# Reading a Nanobody Interface, One Substitution at a Time

The starting design is a nanobody of 112 residues, and its target is an archaeal ArsR family transcriptional regulator, a member of a family of DNA-binding proteins. Every structure and every binding effect described here is computed, not measured, and any of them may be mistaken.

Target sequence: MDPLCVTKMLSDEYTVKILTATFKMPRSANYLSVKFNIPIAACYRRIRELEKMRLIHISEKILTPRGKRVSLYQSNLKSAHLTFENGKLKALLELSGHQDGEEVAIWNAIQN

Starting design: EVQLVESGGGLVQAGGSLRLSCVASGITLSRYGVAWYRQPPGNERDWVATIDDDDTDYADSVKGRFTVSRDNAKNTLYLQMNSLEPEDTATYYCWDNLEDIWGQGTLVTVSS

Here is the predicted structure of the unmutated complex.
């Protein structure tokens, strides 16, 4: 994962709200859209980008009594550290796993 | 018929208390993402509190003063509002995010 991509993601207010709100409890896109006044299309676009980066996942799919299909999203991101030292940008991410304990992923990409 | 019906609003002096109720009929309130919102006169609808099972979360402006709870046997969501301030004046709505349904609202007016 490119450290610049991580920096851009974490500077985006909508993305941070989505990651924060989905850490403890899974949430629907509609919940996030209404709670944070994020246009629903913008909310889904951020969720799709976060899924590609493996920072969020579908925790559960629900079929409501009225026949709506709703995905609940939950953040995998436990911590993120951005360091600029000796002319190098580094990103260190800690992700949670969904099998038998926590999974830690470390990306060291260097370029400005 | 699927409905959420709020009640318990009224006129109260600053420093006073009110308890709001939201009774669901035609559905069982969702286990996750059931929330209270409020709309001050002439303003947008703001998030107040969410309850997920027994886990609760509050807007900063109401923390320590408001308590959200639910009674599953009565299919009812509650909002206990203490130490009310004039800035709490609003129409209060309950919302079930999975079915995406809102109540009609109950007006709370806090006078100085």
């Amino acid at each position: 994962m490119d450290p610049l991509c991580v920096t851009k993601m974490l500077s985006d207010e909508y993305t941070v709200k989505i990651l924060t709100a989905t850490f403890k409890m899974p949430r629907s896109a509609n919940y996030l859209s209404v709670k944070f006044n994020i246009p629903i299309a913008a909310c889904y676009r951020r969720i799709r980008e976060l899924e590609k980066m493996r920072l969020i996942h579908i925790s559960e799919k629900i079929l409501t009594p009225r026949g709506k299909r709703v995905s609940l999203y939950q953040s995998n991101l436990k911590s993120a550290h951005l360091t600029f030292e000796n002319g190098k940008l580094k990103a260190l991410l800690e992700l949670s796993g969904h099998q038998d304990g926590e999974e830690v992923a470390i990306w060291n990409a260097i370029q400005n | 018929e699927v409905q959420l019906v709020e009640s318990g609003g009224g006129l109260v002096q600053a420093g006073g208390s009110l308890r709001l109720s939201c009774v669901a009929s035609g559905i069982t309130l969702s286990r996750y993402g059931v929330a209270w919102y409020r709309q001050p006169p002439g303003n947008e609808r703001d998030w107040v509190a969410t309850i997920d099972d027994d886990d609760t979360d509050y807007a900063d402006s109401v923390k320590g003063r408001f308590t959200v709870s639910r009674d599953n046997a009565k299919n009812t969501l509650y909002l206990q509002m203490n130490s009310l301030e004039p800035e709490d004046t609003a129409t209060y709505y309950c919302w079930d995010n999975l079915e995406d349904i809102w109540g009609q609202g109950t007006l709370v007016t806090v006078s100085s």

Residues are numbered sequentially along each chain, not by an antibody scheme.

How does the binder sit? Its CDR2 and CDR3 loops lie over a target helix carrying N30, Y31, V34 and K35. In CDR2, the binder's T50 hydrogen-bonds to Y31, D52 forms a salt bridge with R27, and D57 forms one with K35. In CDR3, W95 rests against N30, Y31 and V34, N97 reaches S28 and Y31, E99 lies against T64 and R66, and D100 hydrogen-bonds to N30. Binder residues Y32, Y37, W47 and W102 add aromatic contacts with M25, V34 and K35. The target surface is thus partly greasy and distinctly positive.

## T50F

Problem: In the binder's CDR2, T50 touches the target's Y31 and hydrogen-bonds to it. The substitution T50F trades this small polar residue for a large aromatic one. What is its impact on binding strength?

Solution: Predicted binding strength decreases, and the working design keeps T50. The model does not place F50 reliably, so its contacts cannot be read. A likely reason is that phenylalanine's side chain cannot hydrogen-bond to Y31.

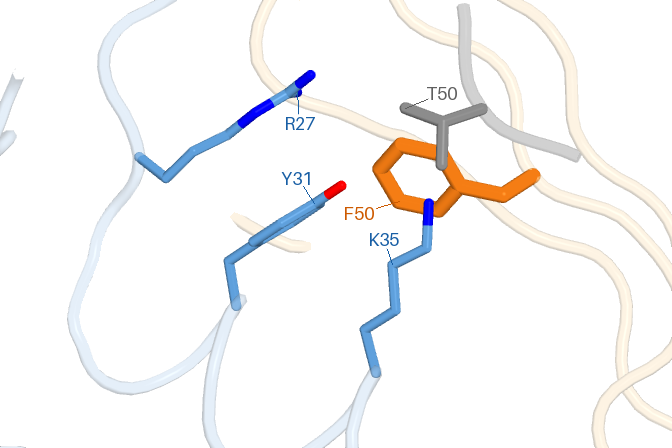
Close-up of T50F, with the old side chain in gray, the new one in orange, and target residues R27, Y31 and K35 in blue. These views use one predicted model apiece and draw its polar contacts as dashes; some don't hold up in repeat predictions, and the text doesn't count them.

## D52E

Problem: D52, also in CDR2, contacts the target's M25 and pairs with the positive R27. D52E keeps the negative charge but lengthens the side chain. Compared with the working design, has binding improved?

Solution: No, binding is predicted to have declined, so D52 stays. The position of E52 is uncertain in the model. Since the charge is unchanged, the extra length may be what fits poorly.

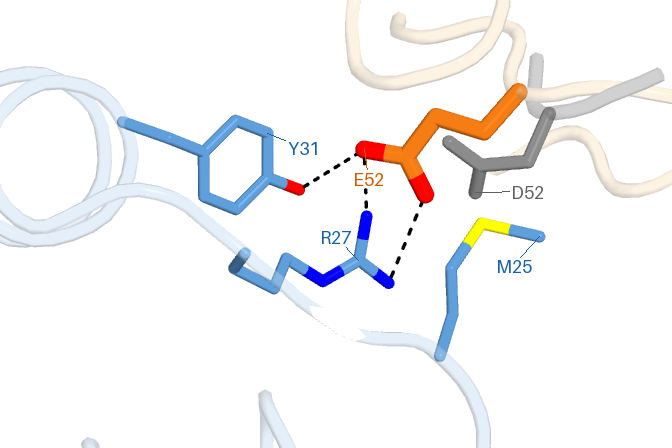
Close-up of D52E, with target residues M25, R27 and Y31.

## E99L

Problem: The binder's E99, in CDR3, lies against the target's T64 and R66. E99L replaces an acid with a greasy side chain of similar size. True or false: this mutant would favor binding?

Solution: False; it is expected to disfavor binding, and by a large margin. The working design retains E99. No dependable placement of L99 emerges, but leucine has no charge to offer the positive R66, which probably matters here.

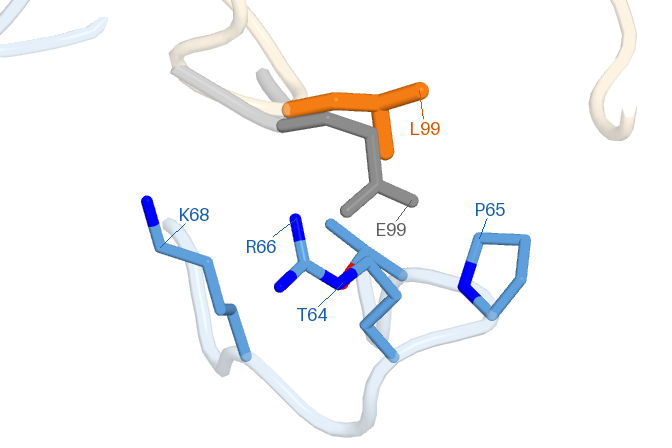
Close-up of E99L, the variant laid onto the earlier design's pose, with target residues T64, P65, R66 and K68.

## T50A

Problem: Return to the binder's T50, with its contact and hydrogen bond to the target's Y31. T50A shrinks the side chain instead of enlarging it. Is the substitution positive, negative or null for affinity?

Solution: Negative, most likely, by the model's reckoning; T50 remains. A50 is not confidently positioned. Alanine is small where phenylalanine is large, yet neither side chain can hydrogen-bond, so losing that ability is a plausible common cause.

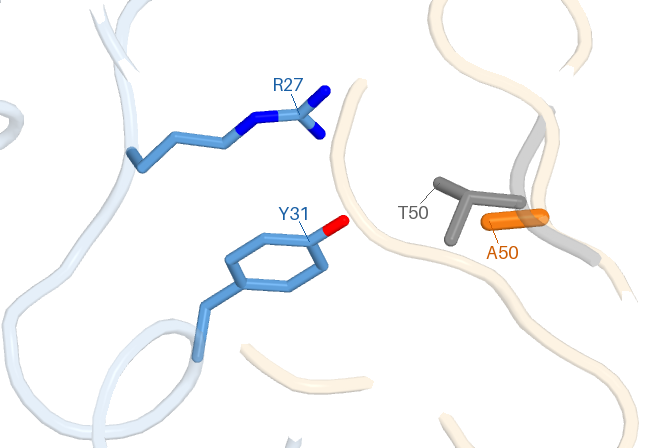
Close-up of T50A, with target residues R27 and Y31.

## D100V

Problem: D100, near the end of the binder's CDR3, hydrogen-bonds to the target's N30. D100V puts a greasy, branched side chain there. How does this alter the way the binder recognises the target?

Solution: Recognition is predicted to worsen, and D100 is kept. The model leaves V100's contacts unresolved. Valine's side chain cannot hydrogen-bond to the polar N30, which may account for the loss.

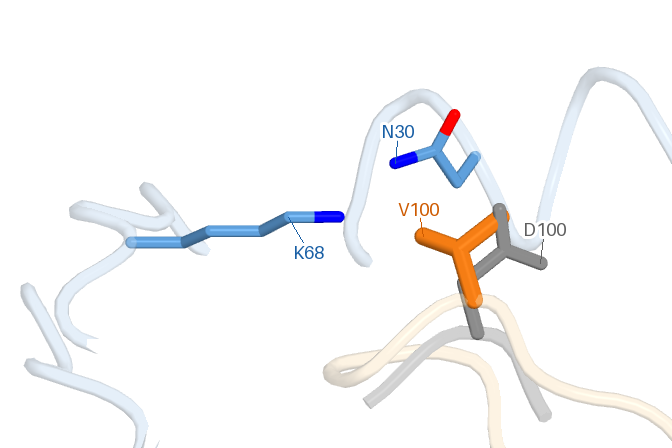
Close-up of D100V, with target residues N30 and K68.

## N97Q

Problem: The binder's N97, in CDR3, hydrogen-bonds to the target's S28 and touches Y31. N97Q keeps the amide group on a longer side chain. What happens to binding strength?

Solution: Predicted binding strength is essentially unaffected, and the working design keeps N97. Q97 hydrogen-bonds to the backbone of S28 and touches both S28 and Y31. The retained amide probably lets one residue stand in for the other.

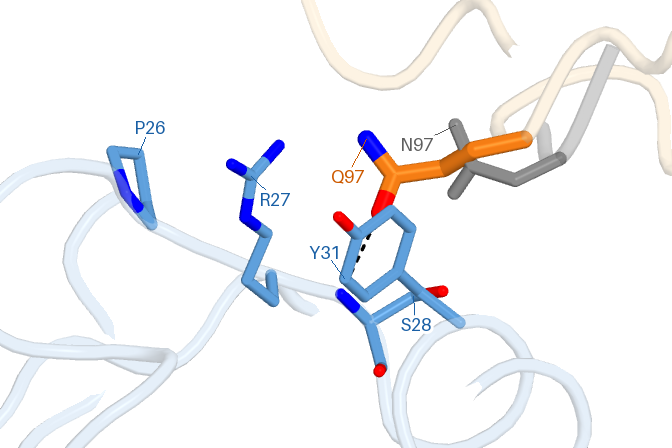
Close-up of N97Q, with target residues P26, R27, S28 and Y31.

## D100K

Problem: D100 of the binder still hydrogen-bonds to the target's N30. D100K reverses the charge at this position. Does the mutant bind better than the working design?

Solution: No, the prediction is that binding has declined, and D100 stays. K100 has no trustworthy placement. One likely problem is adding positive charge to a binder that faces a positive target surface.

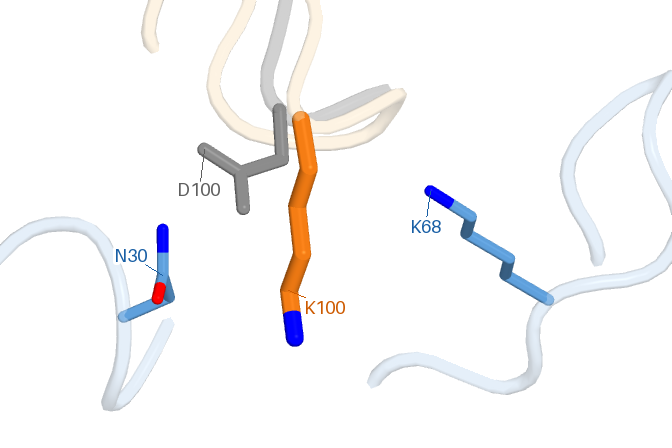
Close-up of D100K, with target residues N30 and K68.

## W95D + E99S

Problem: Two CDR3 residues change together. The binder's W95 covers the target's N30, Y31 and V34, while E99 lies against T64 and R66. W95D + E99S swaps a large aromatic for a small acid and an acid for a small neutral residue. True or false: the pair would favor binding?

Solution: False; it is predicted to disfavor binding strongly. Both original residues remain. Neither new side chain is placed with confidence. Lost aromatic surface and lost negative charge could each contribute, but the pair cannot say how much.

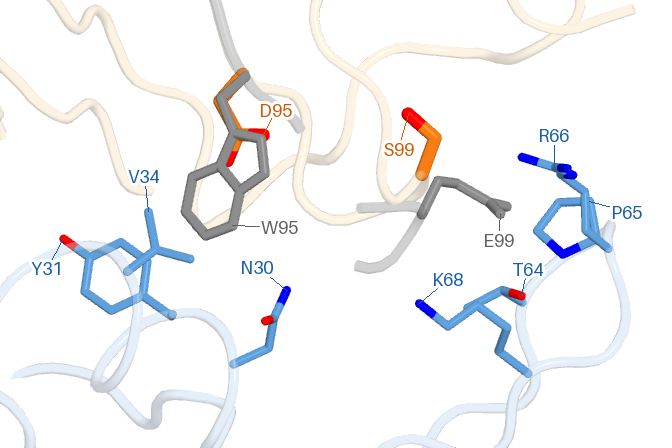
Close-up of E99S and W95D, the variant laid onto the earlier design's pose, with target residues N30, Y31, V34, T64, P65, R66 and K68.

## D57E

Problem: The binder's D57, in CDR2, forms a salt bridge with the target's K35. D57E keeps the charge and adds length. Would you rate it positive, negative or null for affinity?

Solution: Positive, most likely, according to the model, and E57 enters the working design. E57 pairs with both R27 and K35 on the target. The longer acid probably helps by reaching two positive residues rather than one.

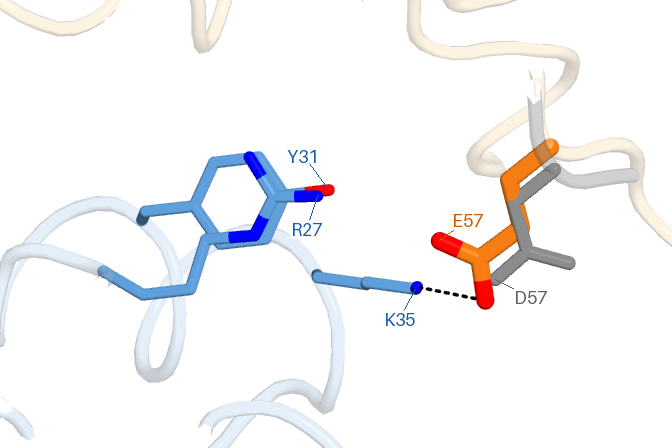
Close-up of D57E, with target residues R27, Y31 and K35.

## W95Y

Problem: With E57 in place, the binder's W95 still covers the target's N30, Y31 and V34. W95Y gives a smaller aromatic that carries a hydroxyl. How does recognition of the target change?

Solution: Recognition is predicted to improve, and Y95 joins E57 in the working design. Y95 hydrogen-bonds to N30 and keeps contact with V34, while D100 loses its own hydrogen bond to N30. Combining aromatic surface with a polar group likely suits this mixed patch.

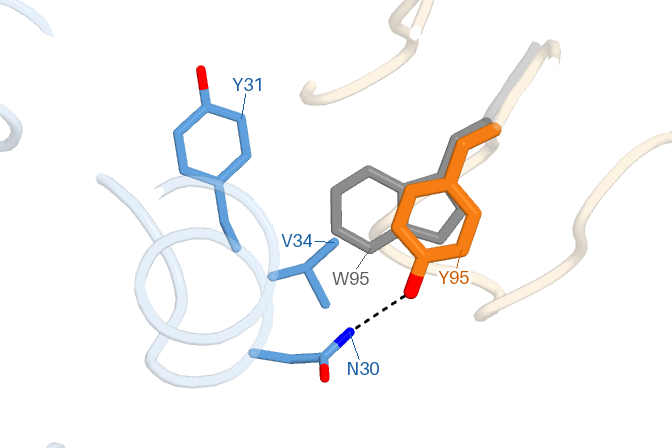
Close-up of W95Y, with target residues N30, Y31 and V34.

## N97F

Problem: N97 of the binder hydrogen-bonds to the target's S28 and touches Y31. N97F exchanges its polar amide for a large aromatic ring. What is the effect on binding strength?

Solution: Predicted binding strength is about the same, so N97 stays. F97 touches Y31, V34 and K35, and its backbone hydrogen-bonds to N30. Elsewhere, the binder's Y37 loses its contacts with V34 and K35. New greasy contact may roughly offset what is lost.

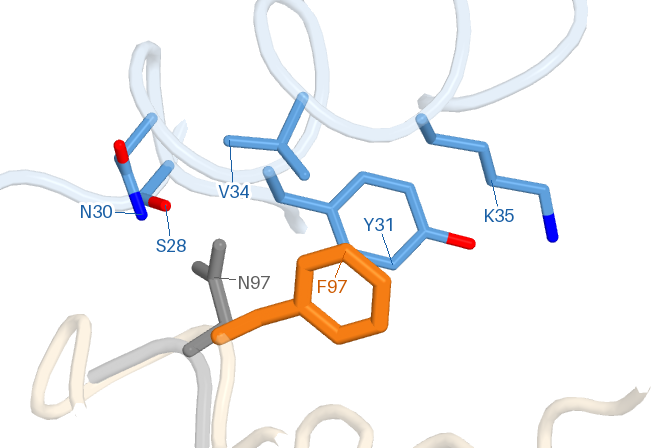
Close-up of N97F, with target residues S28, N30, Y31, V34 and K35.

## D52G + Y95R

Problem: The binder's D52 contacts the target's M25 and pairs with R27, while Y95 hydrogen-bonds to N30 and touches V34. D52G + Y95R removes one side chain and makes the other positive. Is this mutant better than the working design?

Solution: No, binding is predicted to have declined, and D52 and Y95 both stay. R95 retains the contacts with N30 and V34, but G52 holds no lasting contact with the target. Losing the acid opposite R27 is a reasonable suspect, though the two changes are not separated.

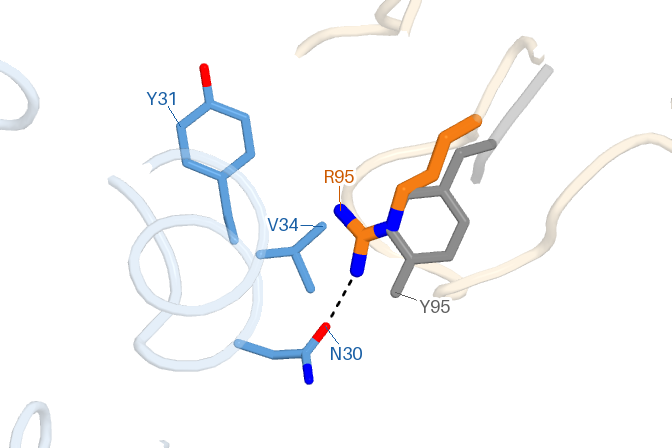
Close-up of Y95R, with target residues N30, Y31 and V34.

## N97D + D100E

Problem: In the binder's CDR3, N97 hydrogen-bonds to the target's S28 and touches Y31, while D100 now only grazes N30 and K68. N97D + D100E turns an amide into an acid and lengthens an existing acid. True or false: the pair would favor binding?

Solution: True, as predicted, and both D97 and E100 are carried forward. D97 hydrogen-bonds to S28, N30 and the backbone of Y31, and E100 settles against N30. The richer hydrogen bonding may help, but this trial cannot divide the credit.

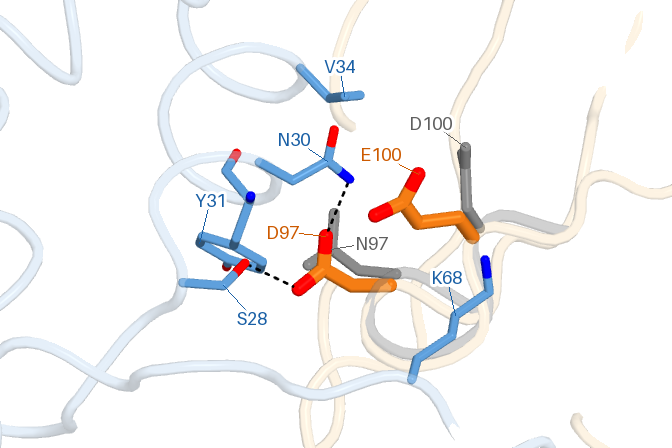
Close-up of N97D and D100E, with target residues S28, N30, Y31, V34 and K68.

## Y95I

Problem: The binder's Y95 hydrogen-bonds to the target's N30 and touches V34. Y95I keeps a greasy side chain but removes both ring and hydroxyl. Is it positive, negative or null for affinity?

Solution: Negative, most likely, in the model's view, and Y95 is retained. I95 makes no stable contact with the target, although E99 gains one with T64. Isoleucine lacks tyrosine's aromatic surface and polar group, a probable reason for the decline.

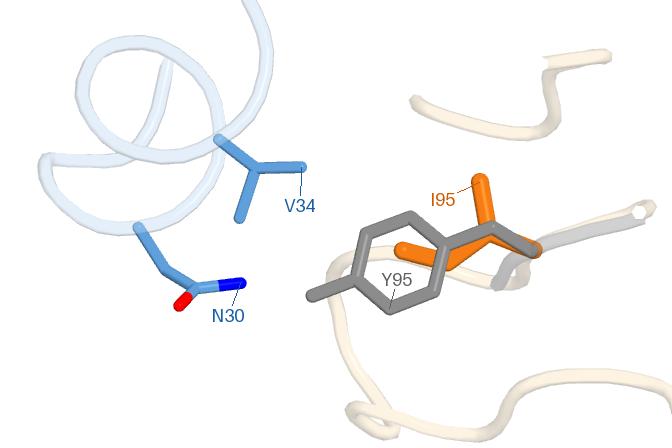
Close-up of Y95I, with target residues N30 and V34.

## E100V

Problem: The binder's E100 rests against the target's N30, with no hydrogen bond listed. E100V removes its charge and shortens it. How does the binder's recognition of the target respond?

Solution: Recognition is predicted to be practically unchanged, and the working design keeps E100. V100 only grazes N30. Valine cost more when D100 still held a hydrogen bond; here there is none to lose, which may explain the difference.

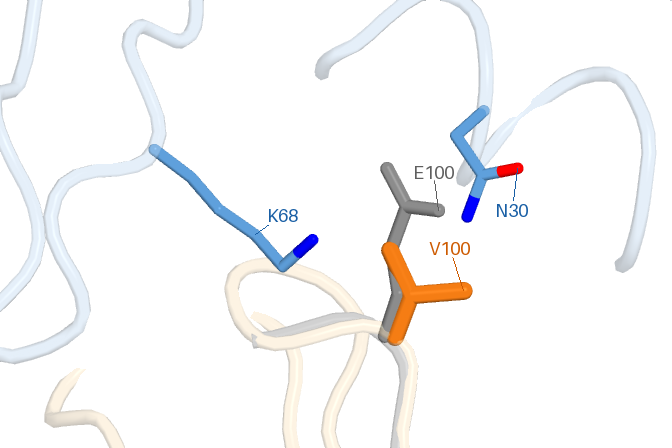
Close-up of E100V, with target residues N30 and K68.

## D52E, in the current working design

Problem: D52 of the binder touches the target's M25 and pairs with R27. The same D52E substitution is now tested alongside E57, Y95, D97 and E100. What does it do to binding strength?

Solution: Predicted binding strength decreases, and D52 stays. E52 keeps the contact with M25 and the salt bridge with R27, while the binder's Y32 gains contacts with I62 and L72. These contacts do not explain the decline.

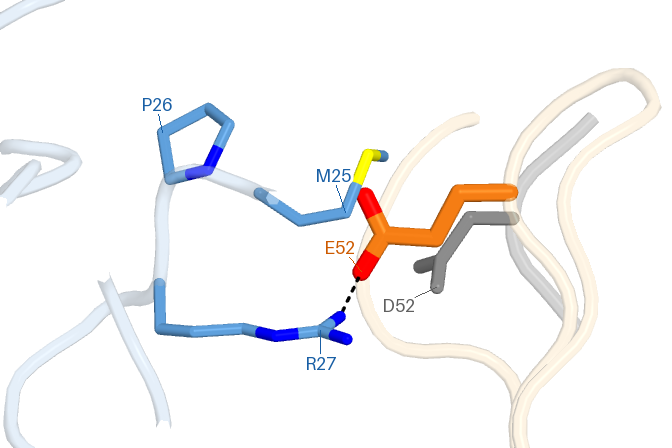
Close-up of D52E, with target residues M25, P26 and R27.

## G33P

Problem: G33, in the binder's CDR1, makes only slight contact with the target's R27. G33P replaces the most flexible residue with the most rigid. Has binding improved over the working design?

Solution: No, it is predicted to have declined sharply, and G33 is kept. P33 touches R27 just as lightly, but the binder's E99 loses its salt bridge with R66. Proline's rigidity may disturb the loop, an effect the direct contacts at this position would not show.

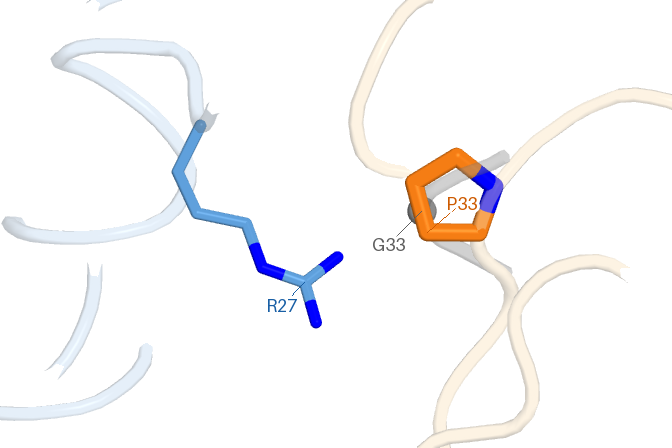
Close-up of G33P, with target residue R27.

## The final design

The overall best is the working design carrying D57E + W95Y + N97D + D100E, with a large predicted gain in binding over the starting design.

Final sequence: EVQLVESGGGLVQAGGSLRLSCVASGITLSRYGVAWYRQPPGNERDWVATIDDDDTEYADSVKGRFTVSRDNAKNTLYLQMNSLEPEDTATYYCYDDLEEIWGQGTLVTVSS

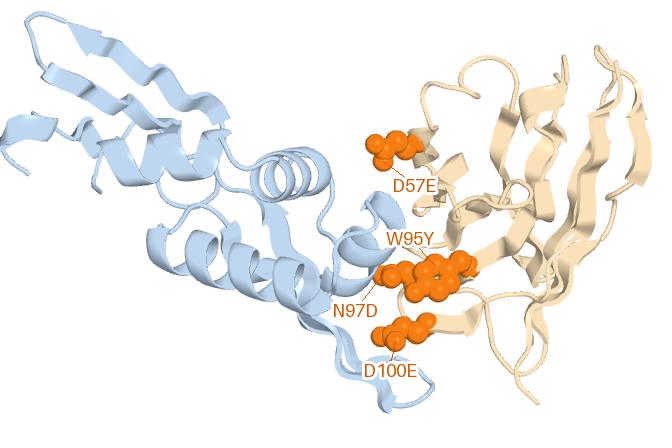
The whole final complex, with the target in pale blue, the binder in pale orange, and the side chains that differ from the start as orange spheres.

## What this target wants from a binder

The predictions favor acids placed opposite the target's positive residues. At binder position 52, aspartate facing R27 is preferred; glutamate is predicted to be worse in both settings, even with the same contacts. At 57, the longer glutamate is preferred, pairing with R27 and K35. At 99, glutamate facing R66 looks important: leucine is strongly disfavored, and serine fails too, though only alongside W95D.

Position 95 favors an aromatic with a polar group. Tyrosine is predicted to beat tryptophan, and isoleucine loses contact. Arginine and aspartate appear only in losing pairs, so their own effects remain open.

Position 50 favors a small side chain that can hydrogen-bond to Y31, as threonine does. Position 97 tolerates asparagine, glutamine or phenylalanine about equally; aspartate looks promising, but it arrived with D100E. Position 100 depends on its surroundings: valine and lysine hurt the starting design, while valine in place of the later glutamate changes little.

The binder's Y37, W47 and W102 supply aromatic contact with V34 and K35, though no substitution tests them. What should be avoided, on these predictions, is giving up the acids at 52 and 99, removing the hydrogen-bonding group at 50, or stiffening CDR1 with proline at 33.